Designing an antibody Fv against a DUF5666 domain-containing protein

An arginine projects from a loop of this DUF5666 domain-containing protein, and the starting antibody Fv meets it with acidic and aromatic side chains. The structures and outcomes described here all come from a computational model, so they are plausible predictions that no experiment has checked.

Target sequence: MNLSRRILPVMLLLPAAAMAQQPARRGPNGGPVVTADGHPIELVLSGTTLTLFVSEENGRPMSSARANGRVTVQAAGQTATVTLAPAEPNRLVGTLAAPLAPGARVVFTGTLSDGHRVTARYVVE

Starting Fv: VH: DVQLQESGPGLVKPSQSLSLTCTVTGYSITSAYALNWIRQFPGNKLEWMGYIANSGNTYYNPSLKSRISITRDTSKNQFFLQLNSVTTEDTATYYCAINVYYTDYWGQGTLVTVSA VL: DIVLTQSPTIMSVSPGEKVTLTCSASSSISRYHLYWYQQKPGSSPKVWIYSTSNLASGVPARFSGSGSGTSYSLTISSMEAEDAASYFCLQSYNHVETFGGGTKLELK

In silico complex, binder last:
């Protein structure tokens, strides 16, 4: 009687797929919003300026004073990393080498002011 | 149009539980960031009671300790308040509200009286 | 826990006069976490000013908000009859929301 191989955990993939599904919505600054670890984060691109607006779990603005992070940008087979600086009251701001075209991928990784380490993924539209 | 409507008993006896339903039309509660209950006492003081976040996490006013429970049913587009062990001091108008980023939508409120 | 104190509880103001409503916090808060709500009799509260100084949609330009640290204000440059209502400040921080006690603004 061998009990060590009775059951395979099948459900590990379903929760990850469900958590990756985000509603397509625009934030109050006109950019797409991705929820990361319960925090809505809005991406706004203006020329070469990349801005993330960070929010509390209930969607209200969250202070960025103690937040930090970086963005990895992938476009046209190239990858670049941009360090973000906090800007009051709820922004993280970085400067890109060039404007991003539709289809570019943006990945934010950072620590919010409450100490949560989060990742947010966007596709530029 | 987005509408929220509170429903439930208007009269509850002390030591019983208060149960209310918020029915939301014109907006999916899965698209809201938080689903809140707020109450307003005689004399107009407002008290935020708690919310259930989009994630399912619940956060409660410390003054309500472990007496409060907020739950949701996304298939019915409803969310619920349960307040246990009520006293006459829980007499208030109860509002439901949903957060949509920097703004919110509120129901019209329902008066709940706690009286013997 | 933060306590938000609004005084006076009732304020009567003549049409055309400047109004200043105050909200004092028991300890320093971020101005981005401070909201104002307006409530008329028979209606639910509405977000009036968010993050200290940003007017909600449809709020008349005669309203403004300011403050930092422990001291915040809502100002009406010239009182109108429609401005008679109760005004509440709110702090939203660390998953907890706290209302001030409110000021009822009446037309004299």
């Amino acid at each position: 009687m061998n009990l060590s191989r009775r059951i395979l955990p099948v459900m590990l993939l379903l929760p990850a797929a469900a958590m990756a599904q985000q509603p397509a919505r625009r934030g109050p600054n006109g950019g797409p919003v991705v929820t990361a670890d319960g925090h809505p984060i809005e991406l706004v691109l203006s020329g070469t300026t990349l801005t993330l607006f960070v929010s509390e779990e209930n969607g209200r603005p969250m202070s960025s004073a103690r937040a930090n992070g970086r963005v990895t940008v992938q476009a046209a087979g190239q990858t670049a990393t941009v360090t973000l600086a906090p800007a009051e009251p709820n922004r993280l701001v970085g400067t890109l080498a060039a404007p991003l075209a539709p289809g570019a991928r943006v990945v934010f990784t950072g620590t919010l002011s409450d100490g949560h380490r989060v990742t947010a993924r966007y596709v530029v539209e | 149009d987005v509408q929220l409507q509170e429903s439930g008993p208007g009269l509850v006896k002390p030591s019983q539980s208060l149960s209310l339903t918020c029915t939301v039309t014109g907006y999916s509660i899965t698209s809201a960031y938080a689903l809140n209950w707020i109450r307003q006492f005689p004399g107009n003081k407002l008290e935020w009671m708690g919310y259930i976040a989009n994630s399912g996490n619940t956060y409660y006013n410390p003054s309500l300790k472990s007496r409060i429970s907020i739950t949701r049913d996304t298939s019915k587009n409803q969310f619920f308040l349960q307040l246990n062990s009520v006293t006459t001091e829980d007499t208030a108008t109860y509002y439901c509200a949903i957060n949509v980023y920097y703004t919110d939508y509120w129901g019209q409120g329902t008066l709940v009286t706690v009286s013997a | 826990d933060i306590v938000l104190t609004q005084s006076p509880t009732i304020m009567s103001v003549s049409p055309g006069e400047k109004v200043t409503l105050t909200c004092s916090a028991s300890s320093s808060i971020s101005r981005y976490h401070l909201y104002w709500y307006q409530q008329k009799p028979g209606s639910s509260p509405k977000v009036w000013i968010y993050s200290t100084s940003n007017l909600a949609s449809g709020v008349p330009a005669r309203f403004s908000g300011s403050g930092s640290g422990t001291s915040y204000s809502l100002t009406i440059s010239s009182m109108e009859a429609e401005d008679a209502a109760s005004y509440f400040c709110l702090q939203s921080y660390n998953h907890v929301e706290t209302f001030g006690g409110g000021t009822k603004l009446e037309l004299k």

Numbering is sequential along each chain rather than by an antibody scheme. Binder residues are marked heavy or light, and all others belong to the target. The arginine is R60, in the loop running from E57 to S63. Each candidate is made from the template, meaning the best design so far.

Heavy Y102->I + heavy D104->T scores below the template. In CDR-H3, heavy Y102 lies against P28 and P61 and hydrogen-bonds to N90, whereas isoleucine keeps only P61. Threonine gives up the salt bridge from heavy D104 to R60. Either loss could explain the drop.

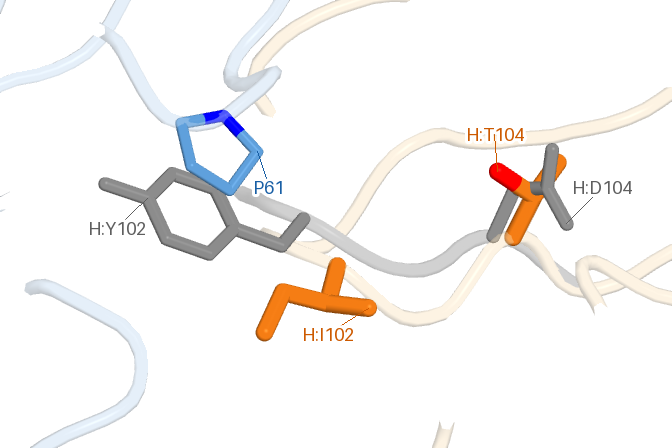
Heavy Y102->I + heavy D104->T near target P61, with the old binder laid onto the new pose, old side chains in gray, new ones in orange and target residues in blue. Throughout, dashed lines are the polar contacts of just the one model drawn; only those that persist from model to model count as bonds in the text.

Heavy Y27->E + heavy N99->S is expected to reduce affinity. Heavy position 27 has no consistent target contact before or after. Heavy N99 rests against N58, which the shorter serine hardly reaches, so looser packing there is a possible cause.

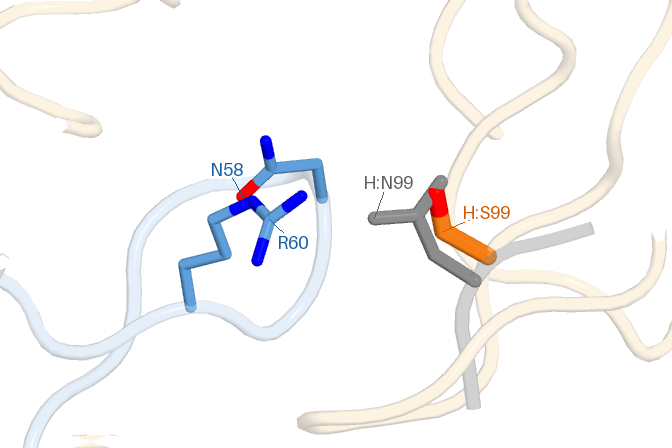
Heavy N99->S beside target N58 and R60.

The calculation strongly disfavors heavy S31->G + light Y35->K. It finds no reliable binding arrangement, so the new contacts are unknown. In the template, the backbone of heavy S31 hydrogen-bonds to R25 and light Y35 lies against R60. Lysine might repel that arginine, and glycine might loosen CDR-H1.

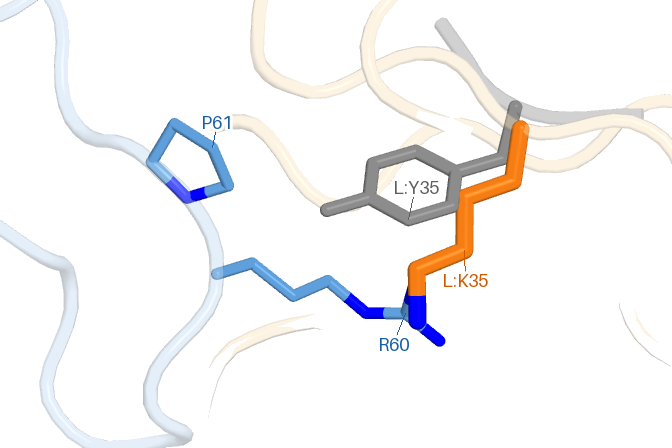
Light Y35->K, laid onto the earlier design's pose, with target R60 and P61.

Heavy Y33->R + heavy Y59->F + heavy Y101->T + heavy Y102->Q is predicted to be harmful. Heavy Y33 spans R25, P40, N58 and G59, and arginine there brings a positive charge close to R25. Phenylalanine lacks the hydroxyl that bonds to E57, while the two CDR-H3 replacements surrender most of the ring contact around P28. The pose also shifts, making the cost hard to assign.

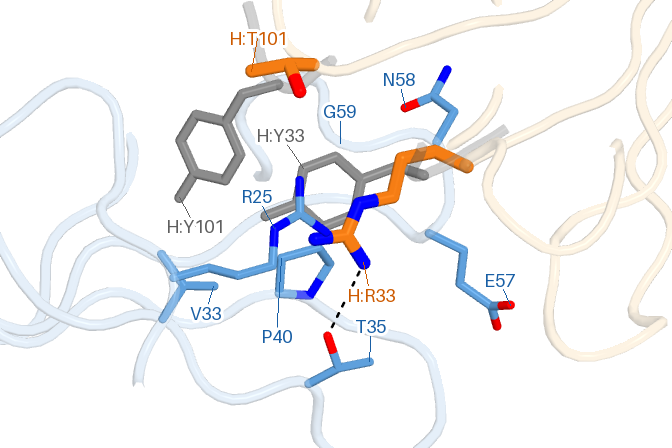
Heavy Y33->R + heavy Y101->T among target R25, V33, P40, N58 and G59.

Heavy S55->H + heavy N99->Y + heavy Y101->S + light Y35->W is disfavored by the calculation. Histidine keeps the hydrogen bond to E57, tyrosine adds one to R60, and tryptophan extends to P61. Against that, heavy position 101 loses G27 and heavy A53 loses E57. The contacts do not clearly explain the result.

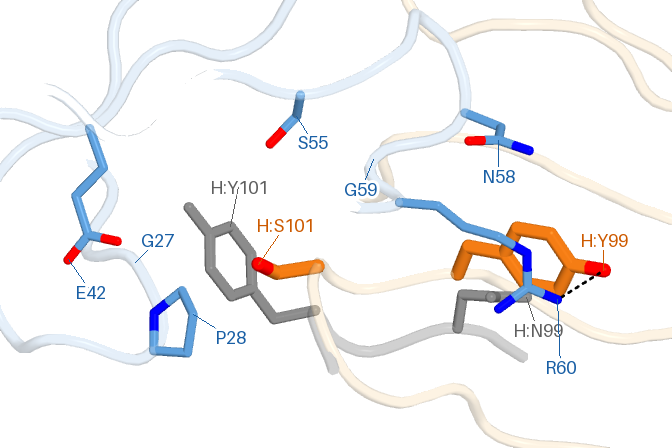
Heavy Y101->S + heavy N99->Y with target G27, P28, N58 and R60.

With heavy S55->Y + heavy Y102->N, the candidate scores below the template. The new tyrosine reaches T35 but forfeits the serine's hydrogen bond to E57. Asparagine, like isoleucine before it, keeps P61 and loses P28 and N90, suggesting that a smaller side chain cannot span this stretch.

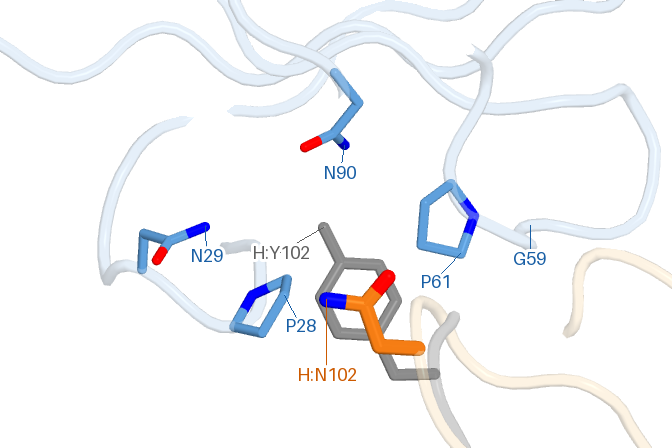
Heavy Y102->N near target P28, P61 and N90.

Heavy S31->N + heavy Y101->W is expected to enhance affinity. The bond from heavy position 31 to R25 uses the backbone and survives. Tryptophan keeps G27 and P28 and extends to V33, while heavy N99 gains a hydrogen bond to the N58 backbone. A broader ring covering a largely nonpolar patch is a reasonable explanation, although neither edit is tested alone. Both enter the template.

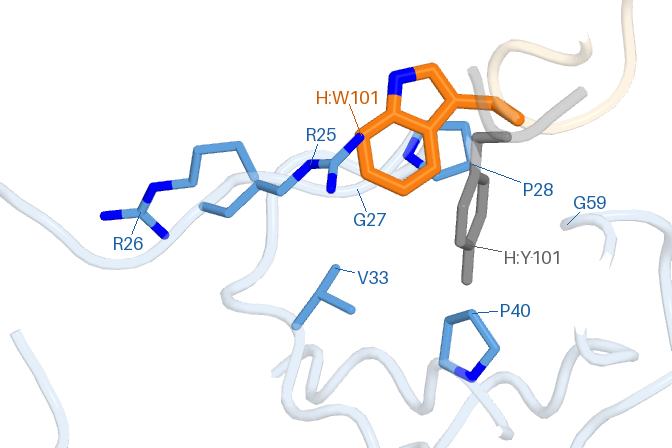
Heavy Y101->W with target G27, P28 and V33.

Light Y35->I + light S51->E scores far below this template. Isoleucine only grazes R60, and glutamate settles against P61, which cannot balance its charge. Across the interface, heavy W101 loses V33, and the hydrogen bonds from heavy N99 to N58 and heavy Y102 to N90 disappear. The light-chain edits seem to disturb how CDR-H3 sits.

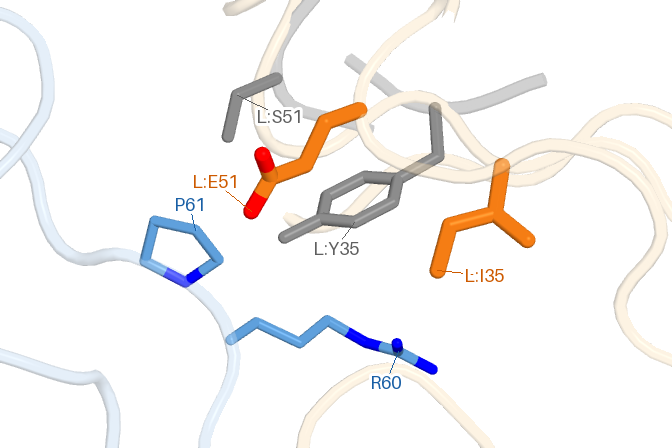
Light Y35->I + light S51->E beside target R60 and P61.

Heavy Y33->L + light Y35->V is predicted to be harmless but brings no gain, so the template stays. Leucine retains N58 and G59 while losing R25 and P40, and valine scarcely reaches R60. A new hydrogen bond from light H33 to E56 may compensate. Losing the light Y35 ring is therefore unlikely to be the whole reason for the previous candidate's fall.

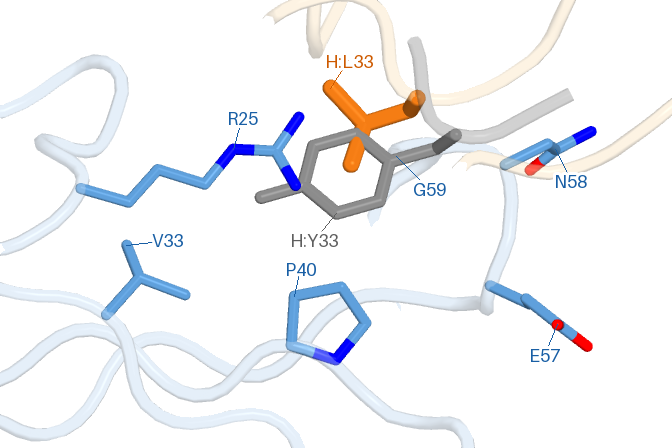
Heavy Y33->L among target R25, P40, N58 and G59.

For heavy N99->S + light Y35->Q, affinity is expected to be sharply reduced. The model cannot place this candidate with confidence. The edits replace both the asparagine that bonds to the N58 backbone and the ring against R60, and weakening two supports of one loop may be too much.

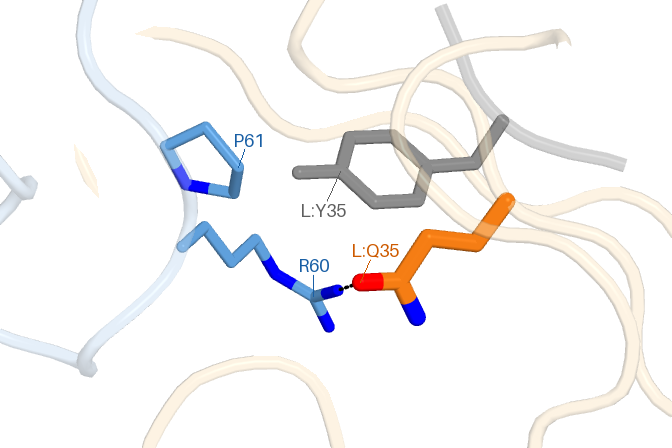
Light Y35->Q with target R60 and P61.

The calculation strongly favors light Y32->T + light Y35->M. In the template, light Y32 touches S63, E88 and P89 and hydrogen-bonds to E88. The smaller threonine fits against P61, M62, S63 and P89 and bonds to the P89 backbone, while flexible methionine maintains contact with R60. Light R31 now forms a salt bridge with E88, light S51 meets P89, and heavy D104 regains the bridge to R60 seen at the start. Removing two bulky rings may let the light chain seat more closely. The pair is carried forward.

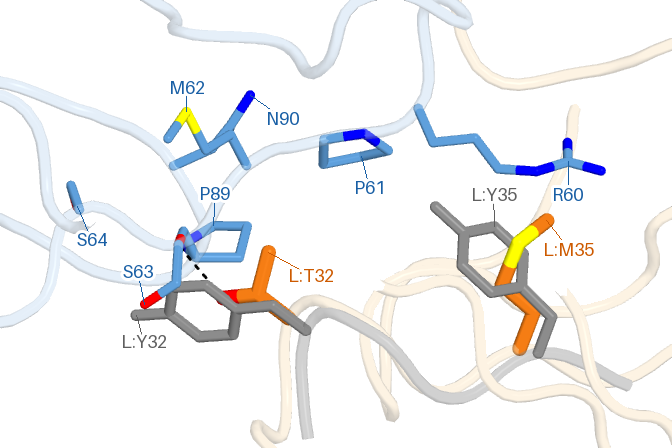
Light Y32->T + light Y35->M with target R60, P61, M62, S63 and P89.

Heavy Y102->W + light R31->F scores about level with the template and is not kept. Tryptophan stays on P61 and bonds to R60 through its backbone, but loses P28 and N90. Phenylalanine exchanges the E88 salt bridge for packing against E88 and P89. These may be even trades, or one edit may offset the other.

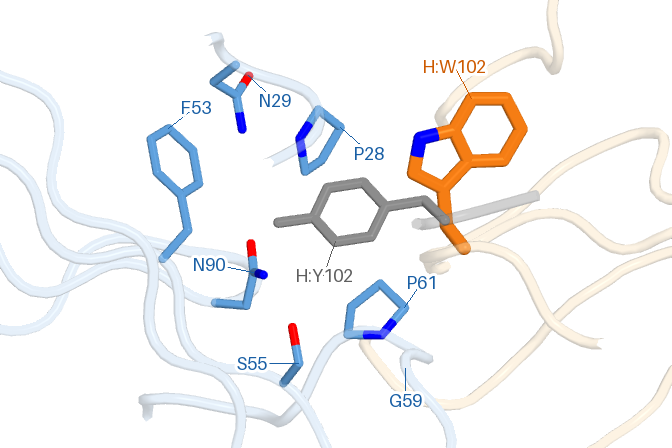
Heavy Y102->W near target P28, N29, P61 and N90.

Heavy W101->H + light S30->L leaves predicted affinity essentially unchanged, and the template stands. Histidine loses a hydrogen bond that tryptophan now makes to the R26 backbone, yet still covers G27 and P28, so a smaller ring appears adequate. Light position 30 only brushes S63 with either side chain.

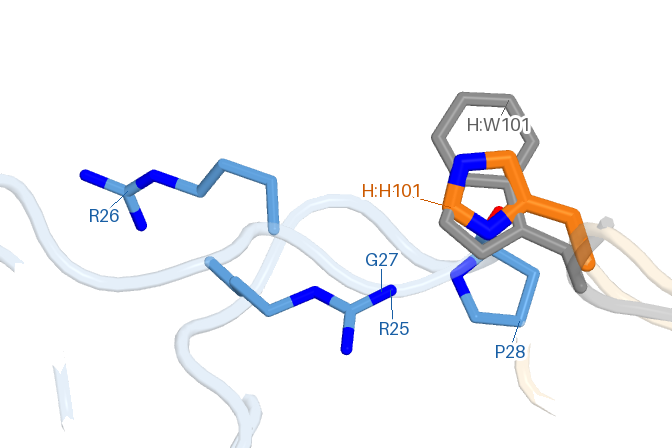
Heavy W101->H beside target R26, G27 and P28.

Heavy V100->N + light H33->Y + light Y50->F + light H95->N is predicted to be helpful. Light Y33 keeps the histidine's bond to the S63 backbone, adds one to E56, and lies across E56, M62 and S63. The other new side chains make little or no target contact. Heavy N99 and the backbone of heavy W101 engage R60, although light M35 lets go of it and heavy Y102 loses N90. The tyrosine is the most visible gain, but the credit belongs to the group, which joins the template.

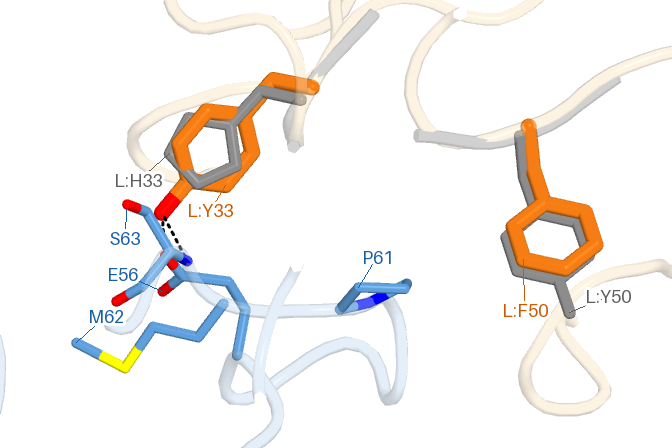
Light H33->Y + light Y50->F with target E56, P61, M62 and S63.

Heavy A32->S + heavy Y51->A + heavy N99->F + light R31->H scores far below the template. Alanine removes the heavy Y51 ring from N58, and phenylalanine cannot make the asparagine's bond to the N58 backbone. Histidine replaces the E88 salt bridge with a hydrogen bond and packing, while heavy position 32 stays marginal to R25. Heavy W101 also loses P40 and G59, consistent with a poorer fit around the central loop.

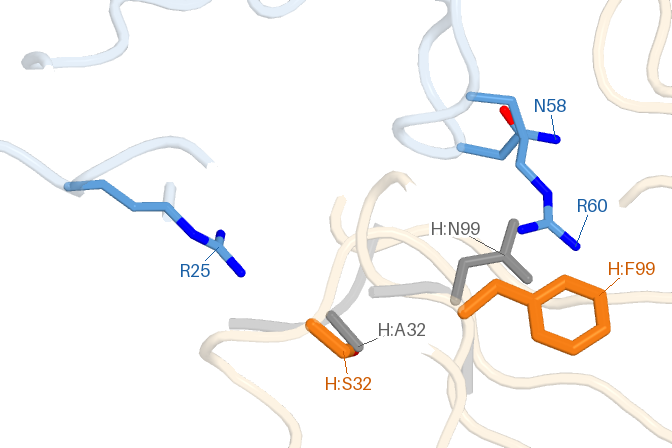
Heavy N99->F + heavy A32->S near target R25, N58 and R60.

The best design overall carries heavy S31->N + heavy V100->N + heavy Y101->W + light Y32->T + light H33->Y + light Y35->M + light Y50->F + light H95->N. It scores far above the starting Fv, and its interface is predicted with confidence.

Final Fv: VH: DVQLQESGPGLVKPSQSLSLTCTVTGYSITNAYALNWIRQFPGNKLEWMGYIANSGNTYYNPSLKSRISITRDTSKNQFFLQLNSVTTEDTATYYCAINNWYTDYWGQGTLVTVSA VL: DIVLTQSPTIMSVSPGEKVTLTCSASSSISRTYLMWYQQKPGSSPKVWIFSTSNLASGVPARFSGSGSGTSYSLTISSMEAEDAASYFCLQSYNNVETFGGGTKLELK

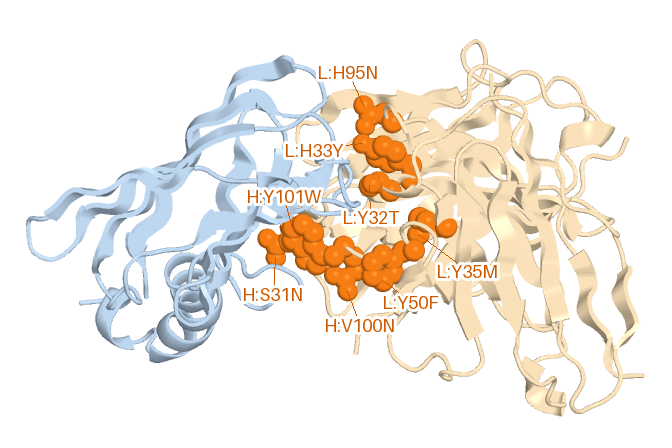
The final complex, with the target in pale blue, the binder in pale orange and side chains that differ from the start as orange spheres.

Because every candidate combines edits, the preferences of single positions remain inferences. The predictions favor enclosing R60 with an acid at heavy 104, the hydroxyl of light Y37 and the CDR-H3 backbone. Nearby, they favor heavy N99 and heavy Y51 against N58, and hydrogen-bond donors at heavy 55 and heavy 59 for E57. The surface around G27, P28 and P61 suits aromatic rings at heavy 101 and heavy 102. On the light chain, the preferred combination is a small threonine at light 32 beside P89, tyrosine at light 33 reaching E56, and methionine at light 35.

The calculation disfavors candidates that replace heavy N99, strip the rings from CDR-H3, put lysine or glutamine at light 35, or bring a positive charge up to R25. It favors those that preserve the hold on N58 and R60 while fitting the neighboring loops more closely.